Interviewer: The starting design is an antibody Fv against the toxin Doc, from Bacillales.

Target: MTTFLTKEEVISAHYFMMKKMNDADQAGVKDHGLLESAVHRPQQCVFGEDAYPNLFDKAAALLESLVKNHCFHNGNKRTAYLVTKSFLMINGKHLGMERVYAVEFIVDIAKGIHSLETTAFILKEYSVDR

Starting design: VH: EVQLVQSGAEVKKPGSSVKVSCKASGGTFRDSAFSWVRQAPGQGLEWMGGIFLPLGTANYAQKFQGRVTITADESTSTAYMELSSLRSEDTAVYYCARTWYDNGEESHSWGQGTLVTVSS VL: NFMLTQPHSVSESPGKTVTISCTRSSGDFEGYVFYWYQQRPGSAPTTVIYRNNERPSGVPDRFSGSIDSSSNSASLTISGLKTEDEADYYCQSKNVSTNIRVFGGGTKLTVL

In silico complex, binder last:
Amino acid sequence: MTTFLTKEEVISAHYFMMKKMNDADQAGVKDHGLLESAVHRPQQCVFGEDAYPNLFDKAAALLESLVKNHCFHNGNKRTAYLVTKSFLMINGKHLGMERVYAVEFIVDIAKGIHSLETTAFILKEYSVDR
Amino acid sequence: EVQLVQSGAEVKKPGSSVKVSCKASGGTFRDSAFSWVRQAPGQGLEWMGGIFLPLGTANYAQKFQGRVTITADESTSTAYMELSSLRSEDTAVYYCARTWYDNGEESHSWGQGTLVTVSS
Amino acid sequence: NFMLTQPHSVSESPGKTVTISCTRSSGDFEGYVFYWYQQRPGSAPTTVIYRNNERPSGVPDRFSGSIDSSSNSASLTISGLKTEDEADYYCQSKNVSTNIRVFGGGTKLTVL
């Protein structure tokens, strides 16, 4: 059974990350509707079935939407990575990507280079059970 | 269904190079990780290196660093392993192995093996 | 660098359960995932366990994998042994960060 992050938890992660980056004055939700959409996406159902049946499919959907939706005034990419790492962690997975690879990976998602299935594969490949 | 078909057996002289191919069918080639594994006669399995295609990263066992090059060609759906400066102890069966993600499940396949004999 | 140690051979009777161990010689299992491969004589290996305890499609559920962090060991357990299970079994670790892999020495399973 998958544990999901709430919108409030994602917002908290955003402010934490922006403070850590010494950019707290640029923090904040730009579009609450797009944020709600991104946070809900992993739970989406189509024809009574999960649209994203596996944990890493859910994580990929979350990550892609937070990267692309521009929900925050600033720090969208770094917030997306932190939130996705947190989502995996509360579901028993540790995402262990080295920072250089993580930055390139997130930028490639923003460019539309990876399919959702490819994004899920990368997330799984760099994760261990905890 | 998914198959890995490797190039045929080769006989090589010491000091030369060999390049073994591994043609993949099924799934999306780009969504693959490939490993190259060898087995000397009567011995166990030895990992040589691999390539993770989604990020284009290749990694090698320390023992083979500088002698092995692993590449892939998406246009032909083929992975390659090249081993240089061959010696008699490089005589082995060389296997490719593929991991790929298909409909949320991780799939695994092994090639049939390629015998490389290094003799003077 | 670390080494993975497996017993050289194990044997057990049909219908019984066998466990093959895979122990790291130094360091712990932090940041590693484990795989198990079966190789019958004259054949290519096949994957029987990936990522510690997952089975590829087509592998019977009598094959199971486990990790014991306190003893720095991975285990392959085969219940309901059949004569066709007689093979060599290799464990392999993968470093999740670097994708570097290391094989154990292999274990010959005999089904008497």
């Amino acid at each position: 059974m998958t544990t999901f992050l709430t919108k409030e938890e994602v917002i908290s992660a955003h402010y934490f990350m922006m403070k850590k980056m010494n950019d707290a004055d640029q923090a904040g939700v730009k579009d609450h509707g797009l944020l709600e959409s991104a946070v809900h996406r992993p739970q989406q159902c189509v024809f009574g079935e999960d649209a994203y049946p596996n944990l890493f499919d859910k994580a990929a959907a979350l990550l892609e939407s937070l990267v692309k939706n521009h929900c925050f005034h600033n720090g969208n990419k770094r917030t997306a990575y932190l939130v996705t790492k947190s989502f995996l962690m509360i579901n028993g997975k540790h995402l262990g990507m080295e920072r250089v690879y993580a930055v390139e990976f997130i930028v490639d998602i923003a460019k539309g280079i990876h399919s959702l299935e490819t994004t899920a594969f990368i997330l799984k490949e760099y994760s261990v059970d905890r | 269904e998914v198959q890995l078909v490797q190039s045929g057996a080769e006989v090589k002289k010491p000091g030369s190079s060999v390049k073994v191919s591994c043609k993949a069918s099924g799934g999306t080639f780009r969504d693959s990780a490939f490993s190259w594994v060898r087995q000397a006669p009567g011995q166990g399995l030895e990992w040589m290196g691999g390539i993770f295609l989604p990020l284009g990263t290749a990694n090698y066992a320390q023992k083979f660093q500088g002698r092995v090059t692993i590449t892939a060609d998406e246009s032909t759906s083929t992975a390659y392993m090249e081993l240089s400066s061959l010696r008699s102890e490089d005589t082995a069966v060389y296997y490719c192995a593929r991991t790929w993600y298909d409909n949320g499940e991780e799939s695994h396949s092994w090639g049939q093996g390629t015998l490389v004999t290094v003799s003077s | 660098n670390f080494m993975l140690t497996q017993p050289h051979s194990v044997s057990e009777s049909p219908g019984k359960t066998v466990t093959i161990s895979c122990t790291r010689s130094s360091g712990d299992f932090e940041g590693y995932v484990f795989y198990w491969y079966q190789q019958r004589p004259g054949s290519a290996p096949t994957t029987v366990i990936y990522r510690n305890n997952e089975r590829p499609s087509g592998v019977p559920d009598r094959f199971s994998g486990s990790i014991d962090s306190s003893s720095n060991s991975a285990s392959l357990t085969i219940s309901g042994l059949k004569t066709e299970d007689e093979a060599d079994y290799y464990c392999q670790s993968k470093n999740v960060s670097t994708n570097i892999r290391v094989f154990g020495g292999g274990t010959k399973l005999t089904v008497l």

How does it sit?

Designer: Every structure and outcome here is computed, and none is measured. With each chain numbered sequentially, heavy-chain CDR-H2 and CDR-H3 lie against the target helix running from Glu117 to Tyr126. The light chain covers that helix's end and the following strand.

Interviewer: What does light-chain Arg51Asp do?

Designer: This CDR-L2 arginine rests against target Lys124 and hydrogen-bonds to the backbone there and at Ser127. Predicted binding is essentially unchanged, so the starting design remains the template, our best so far. Aspartate forms a salt bridge with Lys124 while light-chain Glu54 loses its own, so gains and losses may cancel.

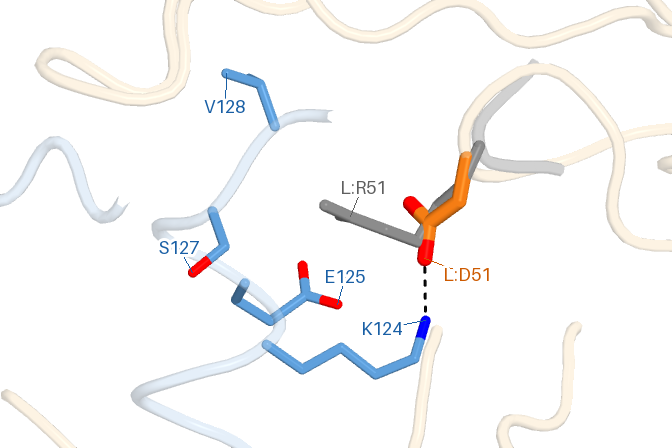
Light-chain Arg51Asp near target Lys124 and Ser127, with the old side chain gray, the new one orange and target residues blue. In every panel, a dashed line is a polar contact in that particular model; the text follows the consensus of the predictions, so the two can differ.

Interviewer: And heavy-chain Pro54Val?

Designer: The CDR-H2 proline nestles against target Thr118, Phe121 and Ile122. The mutant is predicted to bind far worse. It has no reliable pose, but since valine is also nonpolar, the ring's shape or rigidity probably matters.

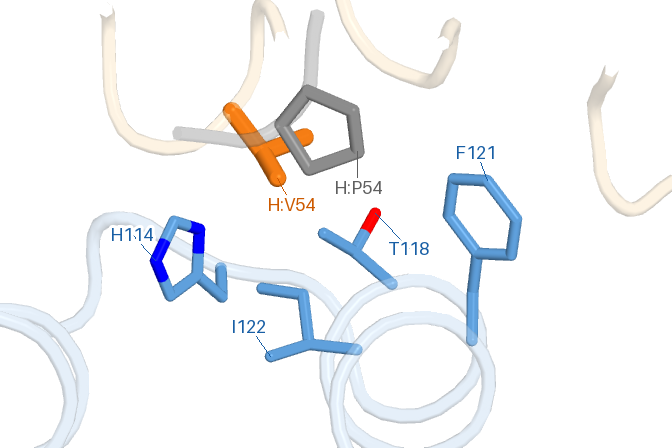
Heavy-chain Pro54Val beside target Thr118, Phe121 and Ile122.

Interviewer: What about heavy-chain Phe52Glu?

Designer: This CDR-H2 ring contacts target Phe121, Ile122, Glu125 and Tyr126. Predicted affinity falls sharply. The mutant cannot be placed with confidence; a carboxylate presumably suits neither the nonpolar patch nor nearby Glu125.

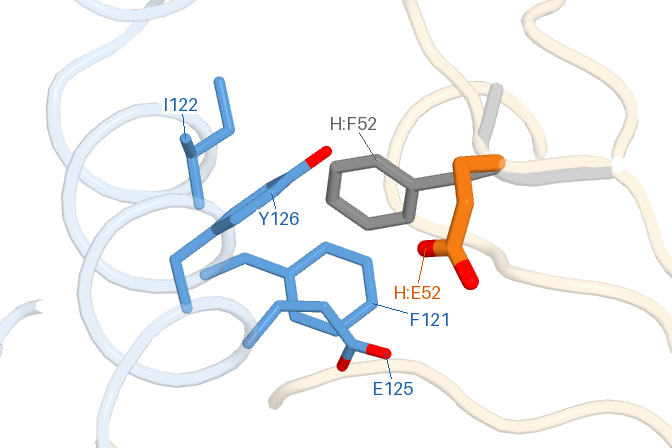
Heavy-chain Phe52Glu laid onto the template's pose, with target Phe121, Ile122, Glu125 and Tyr126.

Interviewer: How does heavy-chain Pro54Asn fare?

Designer: It replaces the same proline over target Thr118, Phe121 and Ile122, and predicted binding is greatly reduced. Again the pose is uncertain. Like valine, asparagine lacks the backbone restraint that may shape this loop.

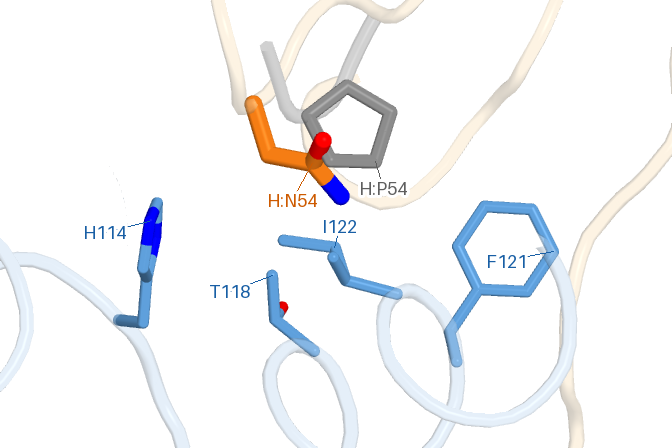
Heavy-chain Pro54Asn beside target Thr118, Phe121 and Ile122.

Interviewer: And heavy-chain Asp31Asn?

Designer: The CDR-H1 aspartate touches and hydrogen-bonds to target Thr118. This mutant is predicted to bind better and becomes the template. Asparagine keeps both contacts, so the likely benefit is shedding a negative charge near target Glu117 without changing size.

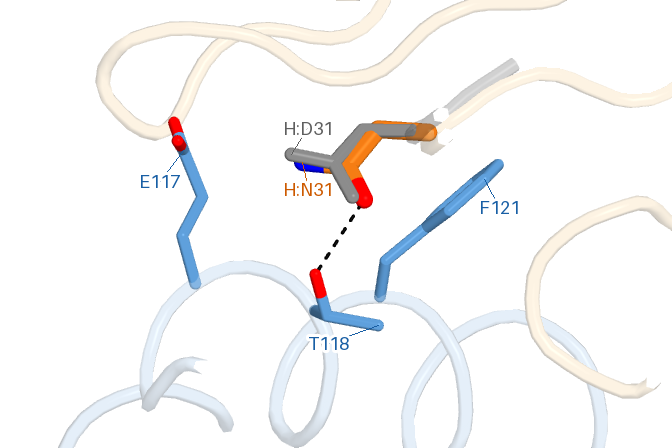
Heavy-chain Asp31Asn with target Glu117, Thr118 and Phe121.

Interviewer: What happens with heavy-chain Asn31Met/Ser32Asp?

Designer: Asn31 bonds to target Thr118, and Ser32 grazes target Phe121. The pair is computed to be strongly unfavorable. No dependable pose emerges, and either losing the amide or adding a negative charge could be responsible.

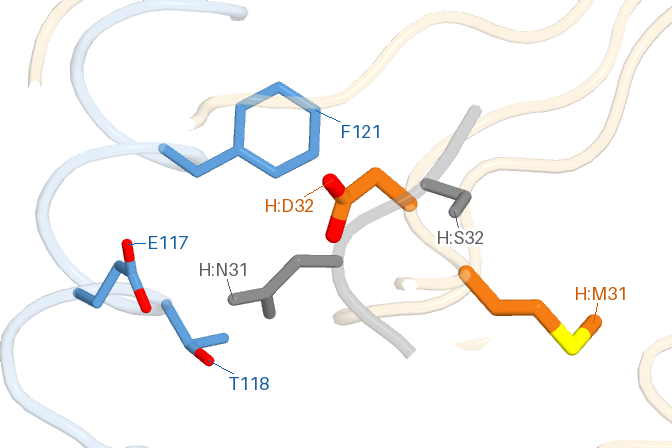
Heavy-chain Asn31Met/Ser32Asp laid onto the template's pose, with target Glu117, Thr118 and Phe121.

Interviewer: And heavy-chain Phe52Tyr?

Designer: The phenylalanine sits among target Phe121, Ile122, Glu125 and Tyr126. Adding a hydroxyl is predicted to weaken binding greatly. Tyrosine keeps those neighbors, though heavy-chain Leu55 loses contact with Ile122. That hardly explains so large an effect; perhaps the site accommodates a polar group poorly.

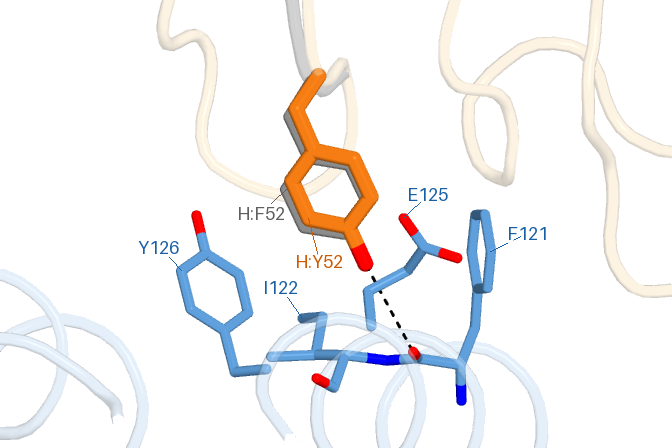
Heavy-chain Phe52Tyr among target Phe121, Ile122, Glu125 and Tyr126.

Interviewer: What about light-chain Asn99Leu?

Designer: This CDR-L3 asparagine only brushes target Tyr126. Predicted affinity rises, and the replacement joins the template. Leucine lies against target Glu125 and Tyr126, probably adding enough nonpolar contact to outweigh a lost salt bridge between light-chain Glu54 and target Lys124.

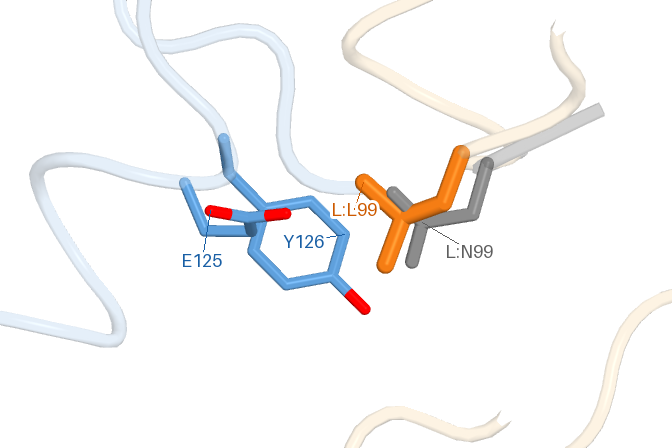
Light-chain Asn99Leu beside target Glu125 and Tyr126.

Interviewer: And heavy-chain Arg30Gln?

Designer: In the template, this CDR-H1 arginine skims target Ile113, His114 and Thr118. Predicted binding is reduced. Glutamine finds no stable contact, suggesting that arginine's reach, or its charge near an acidic helix, is useful.

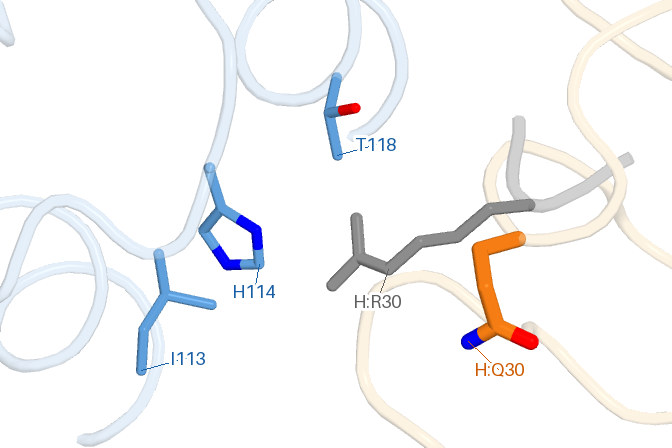
Heavy-chain Arg30Gln near target Ile113, His114 and Thr118.

Interviewer: How does heavy-chain Thr57Arg/Gly104Asn fare?

Designer: Thr57 in CDR-H2 touches target Tyr101, while Gly104 in CDR-H3 makes a backbone hydrogen bond to target Asn54. The pair is predicted to strengthen binding, and both enter the template.

The old contacts persist. Arginine adds a salt bridge to target Glu98 and a hydrogen bond to Tyr126. Asparagine meets target Pro53, hydrogen-bonds to Asp57 and adds a backbone bond to Glu117. Both plausibly help by reaching polar partners around the nonpolar patch, but their contributions cannot be separated here.

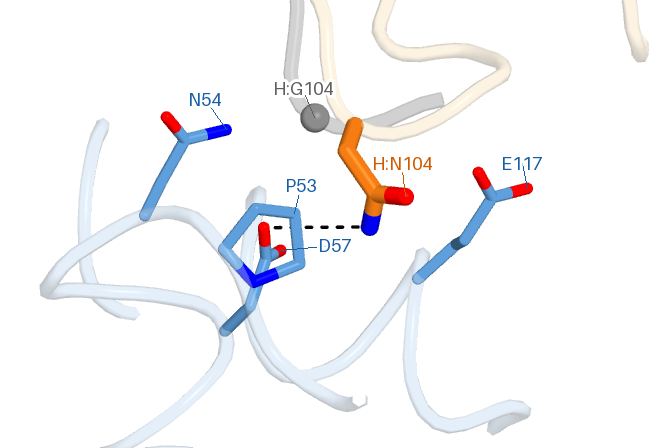
Heavy-chain Gly104Asn with target Pro53, Asn54, Asp57 and Glu117.

Interviewer: What about heavy-chain Arg57Thr with light-chain Lys94His?

Designer: The arginine engages target Glu98, Tyr101 and Tyr126; the CDR-L3 lysine holds target Glu125 by a salt bridge and a bond to its backbone. The mutant is predicted to bind worse. Threonine retains only Tyr101, and histidine has no lasting partner. Losing the charge pairs is the likely cause, though neither replacement is isolated.

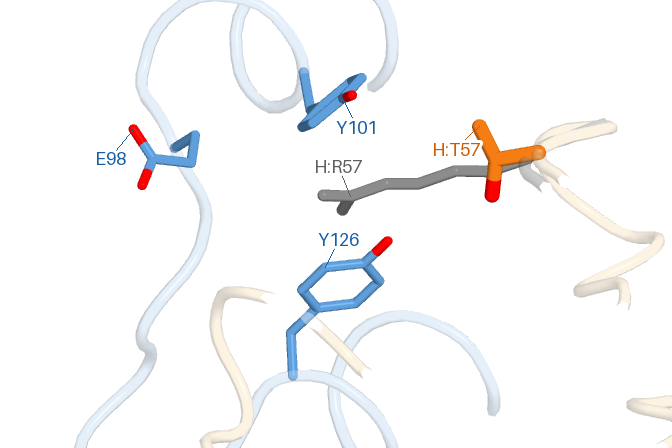
Heavy-chain Arg57Thr with target Glu98, Tyr101 and Tyr126.

Interviewer: And heavy-chain Asn31His/Ser32Ile?

Designer: The asparagine bonds to target Thr118, and the serine lightly touches Phe121. Predicted affinity falls steeply. Histidine keeps the bond and also meets target Glu117 and Phe121, while isoleucine makes no consistent contact. Heavy-chain Pro54 loses target Thr118, and heavy-chain Tyr101 loses its bond to target Asp57, so the added bulk may disturb neighboring loops.

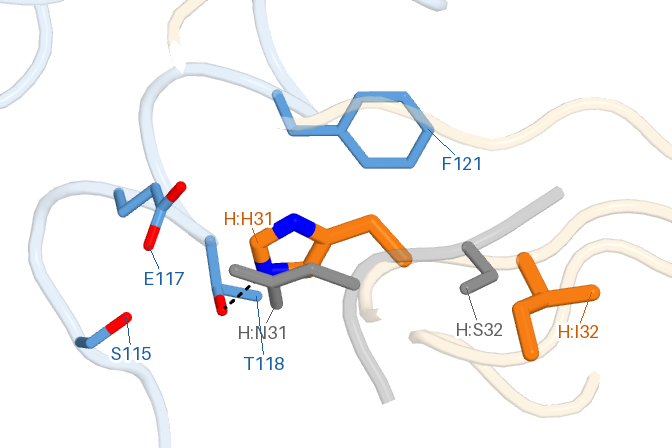
Heavy-chain Asn31His/Ser32Ile near target Glu117, Thr118 and Phe121.

Interviewer: What does heavy-chain Asn31Asp with light-chain Val96Ile do?

Designer: The asparagine contacts target Thr118; the CDR-L3 valine lies along target Tyr126, Ser127 and Val128. The combination is computed to be highly unfavorable. Isoleucine keeps valine's partners, whereas aspartate returns a negative charge beside target Glu117. Repulsion fits the earlier comparison at this position, but isoleucine may contribute too.

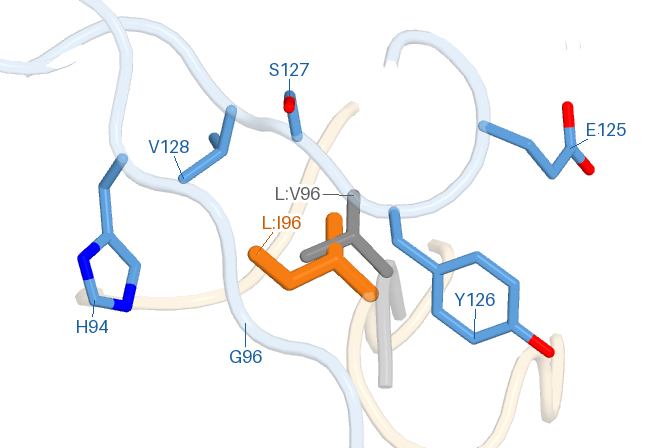
Light-chain Val96Ile along target Tyr126, Ser127 and Val128.

Interviewer: And heavy-chain Phe52Tyr with light-chain Val96Tyr?

Designer: The phenylalanine occupies the patch around target Phe121, and the valine spans target Tyr126 to Val128. This mutant is predicted to bind much worse. Yet heavy-chain Tyr52 gains hydrogen bonds to the target backbone at Phe121 and Ile122, and light-chain Tyr96 reaches target His94 and Gly96. Meanwhile, heavy-chain Asn104 loses target Asp57. Phe52Tyr was very unfavorable alone, so it may account for the loss.

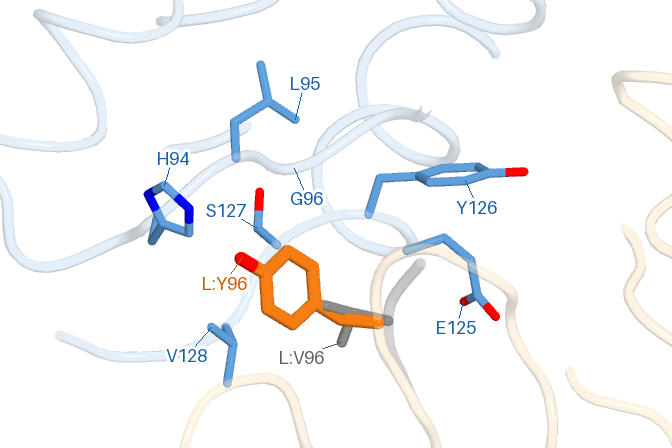
Light-chain Val96Tyr with target His94, Gly96, Tyr126 and Val128.

Interviewer: What about heavy-chain Asn31Leu?

Designer: It removes the amide bonded to target Thr118. Predicted binding is reduced. Leucine touches target Glu117, Thr118 and Phe121 without that bond, and CDR-H3 loses contacts with target Pro53, Asp57 and Phe121. This position seems to suit something compact, neutral and polar.

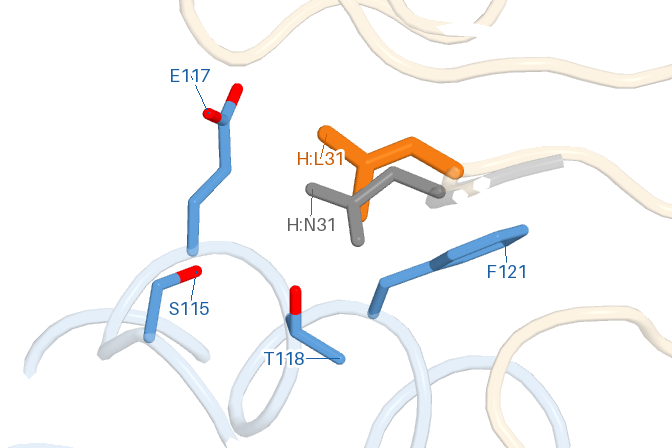
Heavy-chain Asn31Leu near target Glu117, Thr118 and Phe121.

Interviewer: Which design comes out best?

Designer: The template carrying heavy-chain Asp31Asn/Thr57Arg/Gly104Asn and light-chain Asn99Leu. Its interface is confidently modelled, and it is predicted to bind far better than the start.

Its sequence: VH: EVQLVQSGAEVKKPGSSVKVSCKASGGTFRNSAFSWVRQAPGQGLEWMGGIFLPLGRANYAQKFQGRVTITADESTSTAYMELSSLRSEDTAVYYCARTWYDNNEESHSWGQGTLVTVSS VL: NFMLTQPHSVSESPGKTVTISCTRSSGDFEGYVFYWYQQRPGSAPTTVIYRNNERPSGVPDRFSGSIDSSSNSASLTISGLKTEDEADYYCQSKNVSTLIRVFGGGTKLTVL

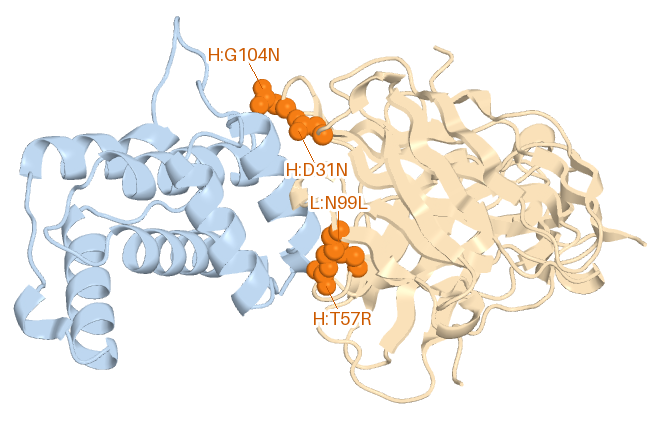
The whole final complex, with the target pale blue, the binder pale orange and side chains that differ from the start as orange spheres.

Interviewer: So what does this target want from a binder?

Designer: The predictions favor a nonpolar center over target Phe121, Ile122 and Tyr126, supplied by heavy-chain Phe52, Pro54 and Leu55 with light-chain Leu99. Around it, they favor a small neutral amide at heavy-chain 31 and arginine at heavy-chain 30. Heavy-chain Arg57 and light-chain Lys94 offer positive charges to target Glu98 and Glu125, and heavy-chain Asn104 offers a hydrogen bond to target Asp57, although the support for these comes from paired replacements.

The predictions disfavor replacing heavy-chain Pro54, adding polarity at heavy-chain 52, and putting negative charge or bulk at heavy-chain 31, even when the new side chain makes extra contacts.